A glutamate, its acidic side chain carried on a β-strand, is the landmark of the site we are about to explore. It belongs to our target, a TRASH domain-containing protein from Planctomycetia, and the binder is a nanobody of 112 residues. All the structures and outcomes here come from computation, and none has been measured.

Here is the target: MRQALLALTIAFGVTLVANAADAPKLEGIKCPVSQKPVAADHHVDHKEGHVYFCCPNCPKAFKANTEKFAAKANQQLFATGQFKQVACPFSGQPVKEHAEGNNAPGFCCENCLGKYNKADEAAQLEMVFADKPFAKGFEAKEAE

And here is the starting nanobody: EVQLVESGGGLVQAGGSLRLSCVASGITIRRKAMAWYRQPPGNERDWVATITRAGTTYADSVKGRFTVSRDNAKNTLYLQMNSLEPEDTATYYCWDIPNKIWGQGTLVTVSS

A model of the two together, with the target as the first chain:
């Protein structure tokens, strides 16, 4: 009851979910460990953002094997708007072509887009959101 | 408000060098994705170079001659242009990639 009142009042200058209201949209976002829907109160700091999880145990699994879940975590950072695409993840050149779909990545040319579109979902995830291509093509949204 | 102000343009003979500056205010450029573009007279803006946290990337036409760098203490992006050619004549702009903000531009004229 008091936390709900604190979350609803601007007088505090801080709301429980004011950062969550400016924070990422979590509708349709999946846990990188379990693939179940995430909850806002289960997250860890990762790469200058927050990775969200379905339950209290998944953050532990993620920390124990970050490499296993890296591409899915990075995809979530992009899907939630915490990271913005700034270049083609393959070449580092400006984005000119976009794949179809929600939260679809962009590429520098039709050849790169074609390689992406021909790959299955698992390969698409790795070729864009593994740590190396992710670092090349995406950067954390600057807080202001 | 965010502002990007380019300077360092001018008239230079072919084979010469210039260093352009882009001073940012209202944002920090530290680790921010930034780019240089140029607009030759009567033409569209062409991509020149990009700097991100992963490094720098250059258009083929300038690779090996141009170098992007930044000075975080001065909040300034640089474009070092060597071995200039008449085809490099253009107005040069810096570009804040995430915020989609252009600078005002600085004119470079390379004479034969």
């Amino acid at each position: 009851m008091r936390q709900a009142l604190l979350a609803l009042t601007i007088a505090f200058g801080v709301t429980l979910v004011a950062n969550a209201a400016d924070a990422p949209k979590l509708e349709g976002i999946k846990c990188p460990v379990s693939q179940k829907p995430v909850a806002a109160d289960h997250h860890v700091d990762h790469k200058e953002g927050h990775v969200y999880f379905c339950c209290p145990n998944c953050p532990k699994a993620f920390k124990a094997n970050t490499e296993k879940f890296a591409a899915k975590a990075n995809q979530q950072l992009f899907a939630t708007g915490q990271f913005k695409q700034v270049a083609c993840p393959f070449s580092g050149q400006p984005v000119k072509e976009h794949a179809e779909g929600n939260n679809a990545p962009g590429f520098c040319c039709e050849n790169c887009l074609g390689k992406y579109n021909k790959a299955d979902e698992a390969a698409q995830l790795e070729m864009v959101f593994a740590d190396k291509p992710f670092a090349k093509g995406f950067e954390a949204k600057e807080a202001e | 408000e965010v502002q990007l102000v380019e300077s360092g343009g001018g008239l230079v003979q072919a084979g010469g060098s210039l260093r352009l500056s882009c001073v940012a205010s209202g944002i920090t450029i530290r680790r921010k994705a930034m780019a240089w573009y140029r607009q030759p007279p009567g033409n569209e803006r062409d991509w020149v170079a990009t700097i991100t946290r992963a490094g720098t990337t250059y258009a083929d036409s300038v690779k090996g001659r141009f170098t992007v760098s930044r000075d975080n203490a001065k909040n300034t992006l640089y474009l070092q242009m060597n071995s200039l050619e008449p085809e490099d004549t253009a107005t040069y702009y810096c570009w804040d990639i995430p915020n989609k903000i252009w600078g005002q531009g600085t004119l470079v004229t390379v004479s034969s």

We number each chain sequentially, without an antibody numbering scheme, which makes that glutamate Glu139. Around it on the target lie Val86, Lys84, a helical stretch holding Ala135 and Lys136, and loops bearing Glu48 and Glu142. The starting nanobody cannot be placed on the target reliably, and it serves as the current lead until something scores above it.

## Step 1: Positions 28 and 33

We begin in the binder's CDR1, with alanine in place of Thr28 and leucine in place of Ala33. The pair scores below the start. One mutation removes a hydroxyl and the other adds hydrophobic bulk, but neither design docks convincingly, so contacts cannot tell us which matters.

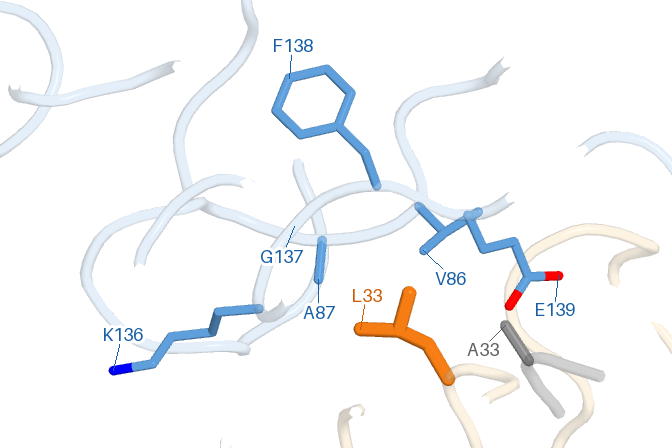
Leucine in place of Ala33 near the target's Val86 and Glu139, with the old side chain gray, the new one orange and target residues blue. In every panel, a dashed line is a polar contact in that particular model; the discussion ignores those that don't recur across predictions.

## Step 2: Position 53

Lysine in place of Arg53, in CDR2, scores level with the start. A pose does emerge, in which the lysine forms a salt bridge with the target's Glu48, rests against Glu139 and hydrogen-bonds to it through the binder's backbone. Keeping the positive charge seems tolerable, but we keep the arginine.

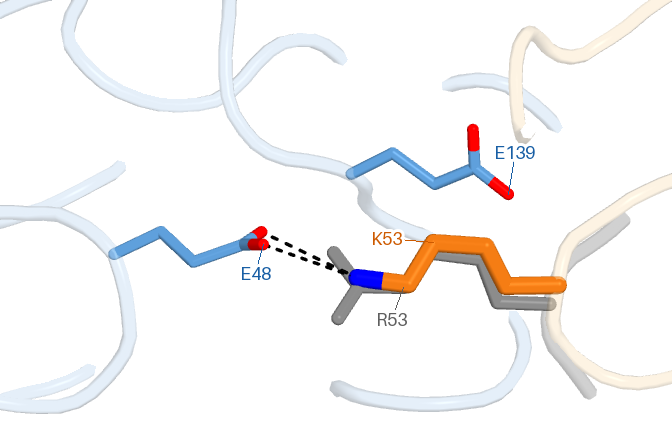
Lysine in place of Arg53, with the target's Glu48 and Glu139.

## Step 3: Positions 53 and 54

With tyrosine in place of Arg53 and valine in place of Ala54, the modelled interaction gets weaker. CDR2 gives up a charge and gains hydrophobic surface. The placement remains uncertain, and we cannot separate the two effects.

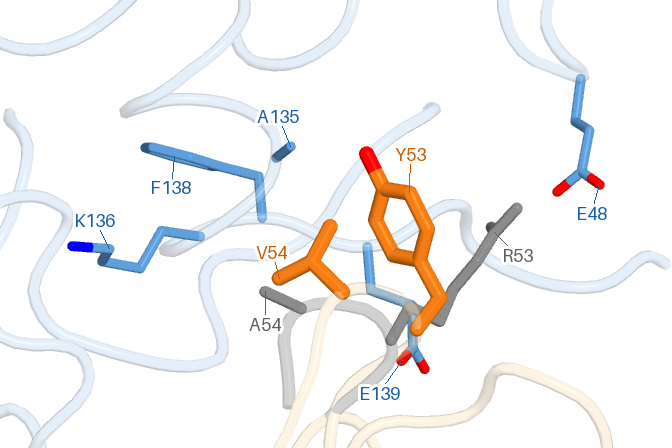
Tyrosine in place of Arg53 and valine in place of Ala54, with the target's Glu48, Lys136 and Glu139.

## Step 4: Position 57

Further along CDR2, isoleucine in place of Thr57 scores below the start. The side chain stays branched but grows and loses its hydroxyl. Without a dependable pose, no contact explains the drop.

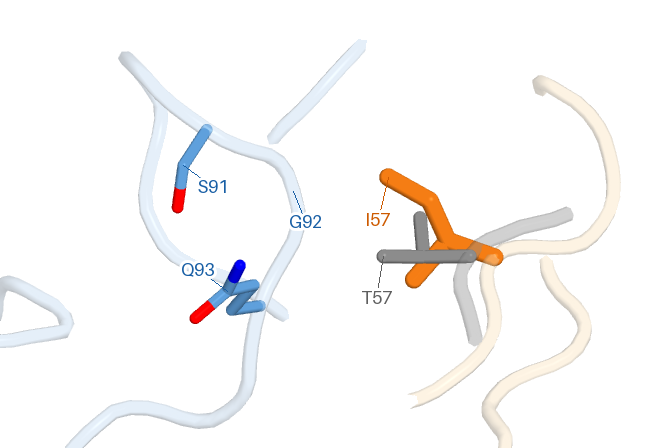
Isoleucine in place of Thr57, with the target's Ser91, Gly92 and Gln93.

## Step 5: Positions 32 and 52

Next come arginine in place of Lys32, in CDR1, and arginine in place of Thr52, in CDR2. The modelled interaction weakens. Extra positive charge might seem suited to a site rich in glutamate, yet this combination finds no settled position.

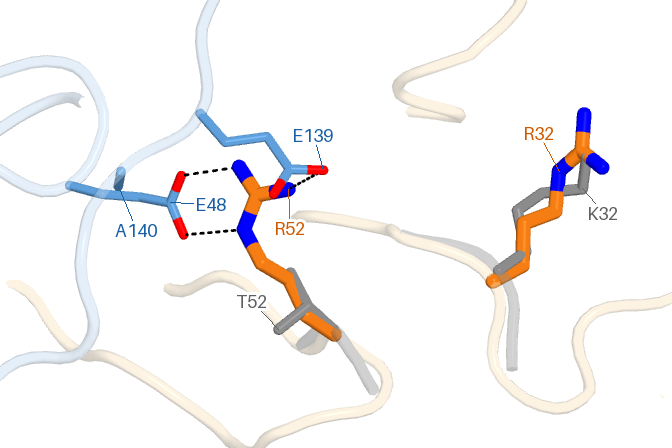
Arginine in place of both Lys32 and Thr52, with the old binder laid onto the new pose and the target's Glu48, Glu139 and Ala140 drawn.

## Step 6: Positions 53 and 57

Tyrosine in place of Arg53, now with isoleucine in place of Thr57, scores below the start. The docking is still unresolved. Since the isoleucine was unfavorable alone, we learn only that the tyrosine fails to rescue it.

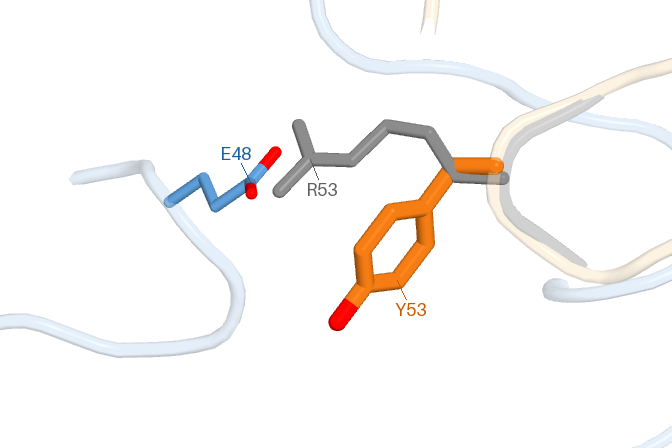
Tyrosine in place of Arg53 near the target's Glu48, with the old binder laid onto the new pose.

## Step 7: Position 52

Arginine in place of Thr52, by itself, scores above the start and becomes the current lead. We now have a credible pose. The arginine lies against the target's Val86 and Glu139, makes a salt bridge with Glu139 and hydrogen-bonds to the backbone of Lys136. Its reach and charge plausibly supply an anchor that threonine could not. Looking back, this points to the Lys32 mutation as the liability in step 5.

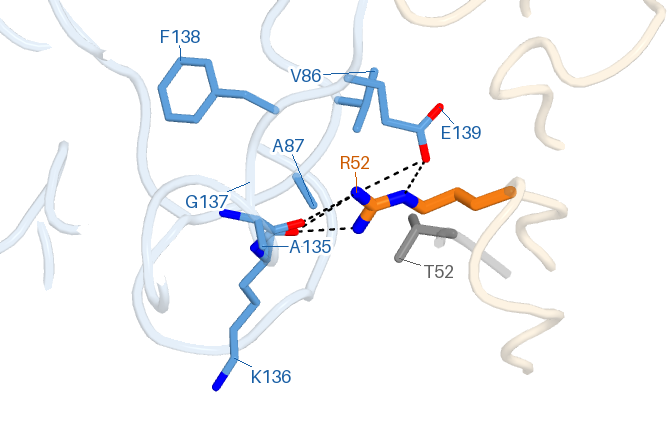
Arginine in place of Thr52, with the target's Val86, Lys136 and Glu139.

## Step 8: Position 98

In CDR3 we put glutamine in place of Pro98, and the modelled interaction gets stronger. Proline simply leaned on the target's Lys84. Glutamine keeps that contact and adds hydrogen bonds to the backbone of Ala140 and Glu142, probably because its amide can both donate and accept them. Elsewhere, the binder's Lys32 meets the target's Glu142, and framework Trp47 meets the target's Gln93. The current lead now carries Arg52 and Gln98.

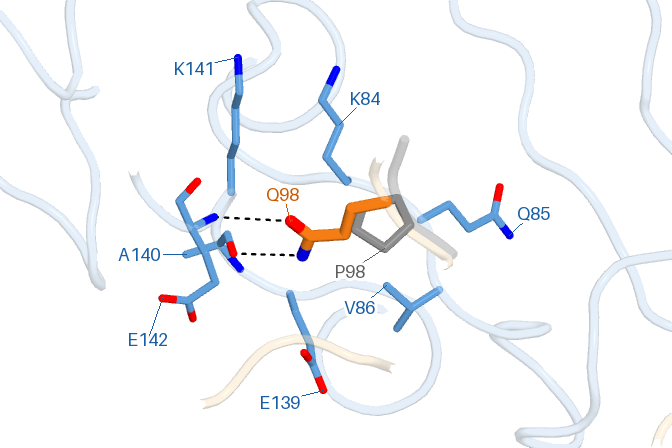
Glutamine in place of Pro98, with the target's Lys84, Ala140 and Glu142.

## Step 9: Position 57

Valine in place of Thr57 scores below the current lead. The threonine had no persistent partner, and valine, nearly the same shape, only grazes the target's Gly92. The contacts leave this loss unexplained.

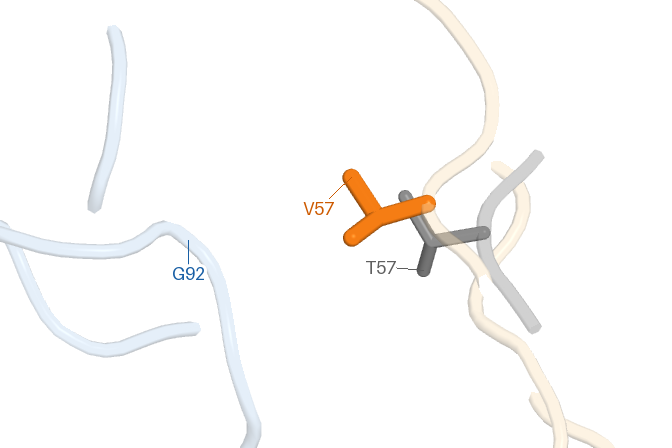
Valine in place of Thr57, with the target's Gly92.

## Step 10: Position 31

With asparagine in place of Arg31, in CDR1, the modelled interaction becomes much weaker. The arginine formed a salt bridge with the target's Glu142, and with a short, neutral residue here the whole pose becomes unreliable. Positive charge at this position may help orient the nanobody.

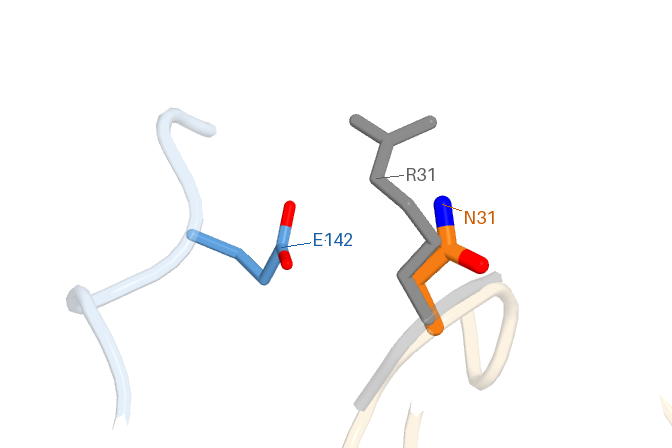
Asparagine in place of Arg31, with the target's Glu142.

## Step 11: Positions 52 and 57

Asparagine in place of Arg52, together with valine in place of Thr57, leaves the modelled interaction about unchanged. Position 52 keeps its hydrogen bond to the backbone of the target's Lys136 but releases Val86, Ala135 and Glu139, while the valine settles against the target's Gly92.

Notice how the partners rearrange. Glu139 now pairs with the binder's Lys32 and hydrogen-bonds to its Gln98 and its Ala33 backbone, while the binder's Arg31 and Arg53 lose their salt bridges to Glu142. Valine alone was a setback, so asparagine appears to compensate. The current lead stays as it is.

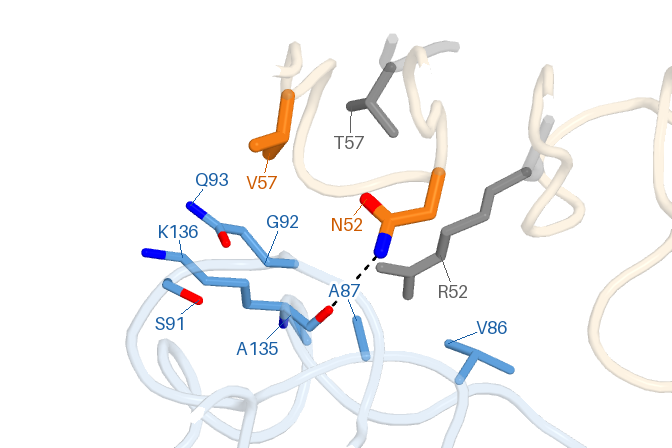
Asparagine in place of Arg52 and valine in place of Thr57, with the target's Val86, Gly92 and Lys136.

## Step 12: Position 98

Leucine in place of Gln98 scores far below the current lead. It sits against the target's Lys84 and Val86, but cannot reproduce the hydrogen bonds to the backbone of Ala140 and Glu142. The binder's Lys32 also loses touch with Glu142, although Arg52 gains a bond to the backbone of the target's Phe138. Hydrophobic contact looks like a poor substitute for the amide.

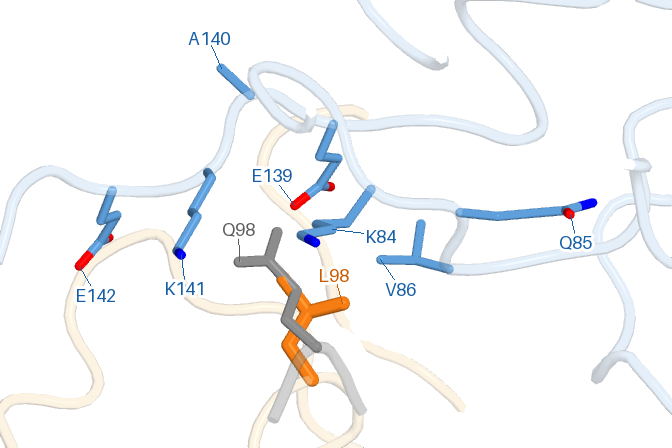
Leucine in place of Gln98, with the target's Lys84, Val86, Ala140 and Glu142.

## Step 13: Position 53

When we try valine in place of Arg53, the modelled interaction weakens sharply. Arginine bridged to the target's Glu48 and Glu142, whereas the valine design has no trustworthy placement. Lysine was tolerated here and both tyrosine designs fell back, so a long, positive side chain is the likely requirement.

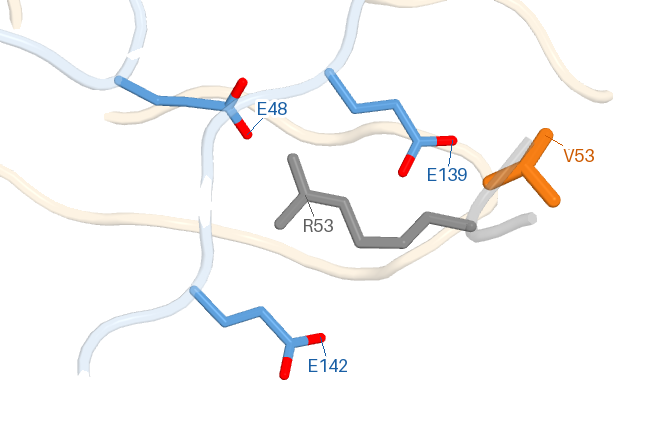
Valine in place of Arg53, with the target's Glu48, Glu139 and Glu142.

## Step 14: Positions 30 and 98

Glycine in place of Arg30, in CDR1, and valine in place of Gln98 together score below the current lead. Position 30 loses only a faint contact with the target's Glu142. Valine still touches the target's Lys84 but drops the bonds to the backbone of Ala140 and Glu142, while the binder's Arg53 picks up contacts with Glu139. The missing amide echoes step 12, though glycine may share the cost.

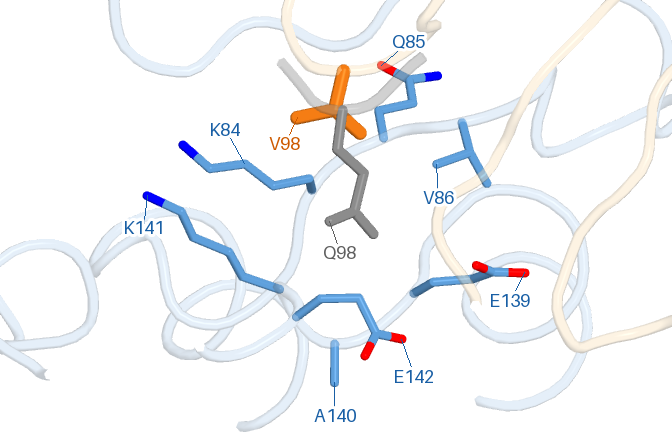
Valine in place of Gln98, with the target's Lys84, Ala140 and Glu142.

## Step 15: Positions 52 and 99

Now we take asparagine in place of Arg52 and, in CDR3, arginine in place of Asn99. The modelled interaction gets stronger, and this becomes the current lead. Asn99 only brushed the target's Glu144. Arginine lies along Glu142, forms a salt bridge with it and hydrogen-bonds to the backbone of Ala143. Position 52 keeps only its bond to the backbone of the target's Lys136.

The pose shifts as well. The binder's Arg31 and Arg53 release Glu142, and its Lys32 takes up a salt bridge there. Its Ala33 backbone bonds to Glu139, and its Ala54 rests on Lys136. Moving a positive charge from CDR2 to CDR3 seems to suit the site, but neither mutation is tested alone, so they share the credit.

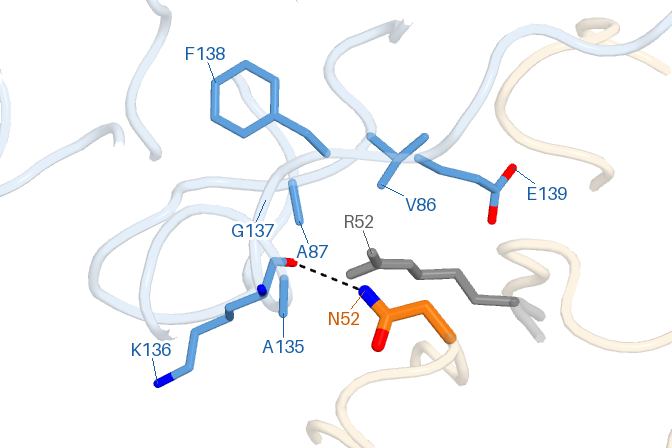
Asparagine in place of Arg52, with the target's Val86, Lys136 and Glu139.

## Step 16: Position 52

Glutamine in place of Asn52 scores far below the current lead. One methylene longer, it bonds to the backbone of the target's Ala135 as well as Lys136. However, the binder's Ala54 lifts off Lys136, and its Gln98 no longer rests against Glu142. Perhaps the longer amide disturbs this particular pose. Size alone is an incomplete explanation, since arginine worked in the earlier one.

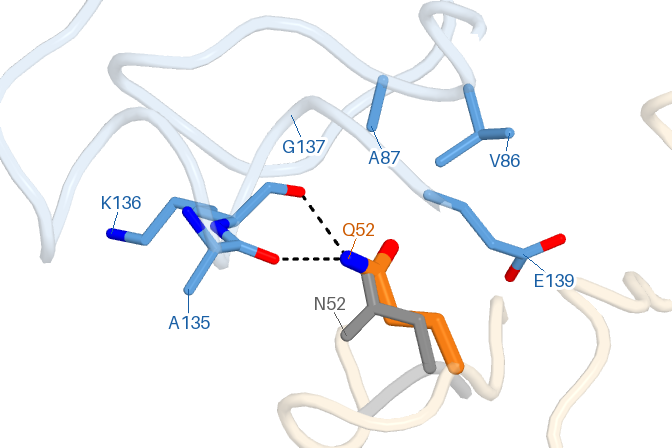
Glutamine in place of Asn52, with the target's Ala135 and Lys136.

## Step 17: Position 31

Lysine in place of Arg31 scores about even with the current lead, and we retain the arginine. Either residue merely skims the target's Glu139. Taken with step 10, this suggests that charge matters more than the exact side chain, although the pose has changed between those tests.

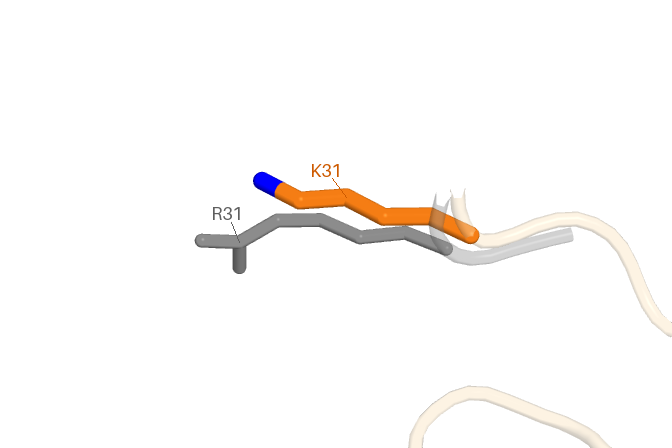
Lysine in place of Arg31, with no target residue near enough to be drawn.

## Step 18: Position 52

Phenylalanine in place of Asn52 makes the modelled interaction far weaker. The ring presses against the target's Gly92 and Lys136 but cannot make the hydrogen bond to the Lys136 backbone, and the binder's Ala54 loses its contact there. New contacts form, from the binder's Arg31, Thr57 and Gln98 to the target's Glu48, Gly92 and Val86 respectively, but apparently cannot repay the loss.

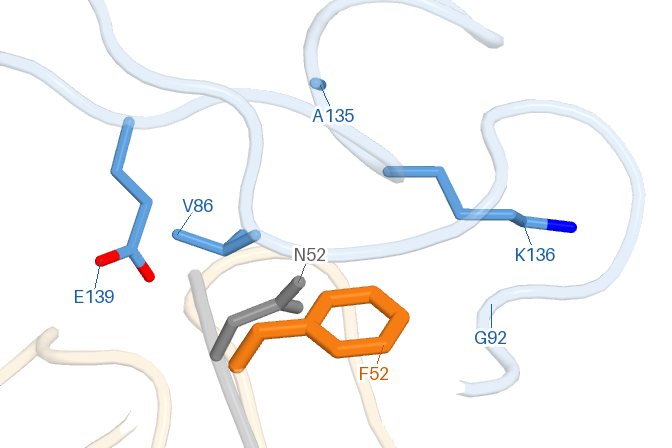
Phenylalanine in place of Asn52, with the target's Gly92 and Lys136.

## What the predictions favor

The best design overall comes from step 15, with asparagine in place of Thr52, glutamine in place of Pro98 and arginine in place of Asn99. It scores far above the start, and its predicted interface carries moderate confidence.

Here is its sequence: EVQLVESGGGLVQAGGSLRLSCVASGITIRRKAMAWYRQPPGNERDWVATINRAGTTYADSVKGRFTVSRDNAKNTLYLQMNSLEPEDTATYYCWDIQRKIWGQGTLVTVSS

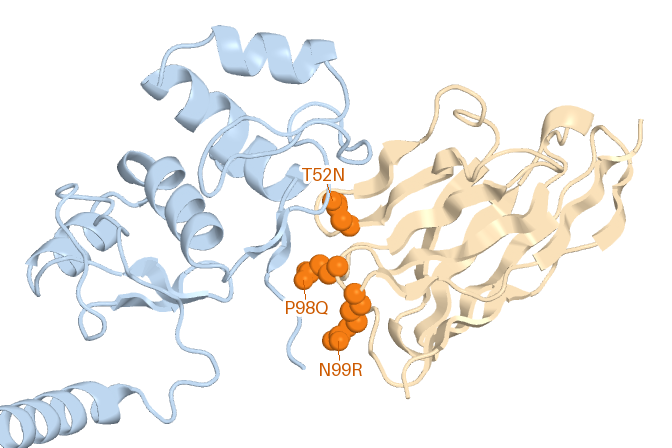
The final complex, with the target pale blue, the binder pale orange and the side chains that differ from the start as orange spheres.

The predictions favor positive side chains facing the target's glutamates: the binder's Lys32 and Arg99 at Glu142, and Arg53 at Glu48. Position 31 also seems to prefer a positive residue, despite making little contact in the final pose.

They equally favor well-placed hydrogen bonds. The binder's Gln98 reaches the target's Glu139 and the backbone of Ala140 and Glu142, its Asn52 reaches the backbone of Lys136, and its Ala33 backbone also meets Glu139. Close contacts complete the interface, with the binder's Ala33 and Ile97 against Val86, Ala54 against Ala135 and Lys136, Thr57 against Gly92, and Trp47 against Gln93 and Pro94.

The predictions argue against hydrophobic replacements at binder positions 52, 53, 57 and 98, and against neutralizing position 31. Even conservative swaps need care, as arginine at 32 and glutamine at 52 show. What this target appears to want is charge and hydrogen bonding at the right reach, placed so that the neighboring contacts survive.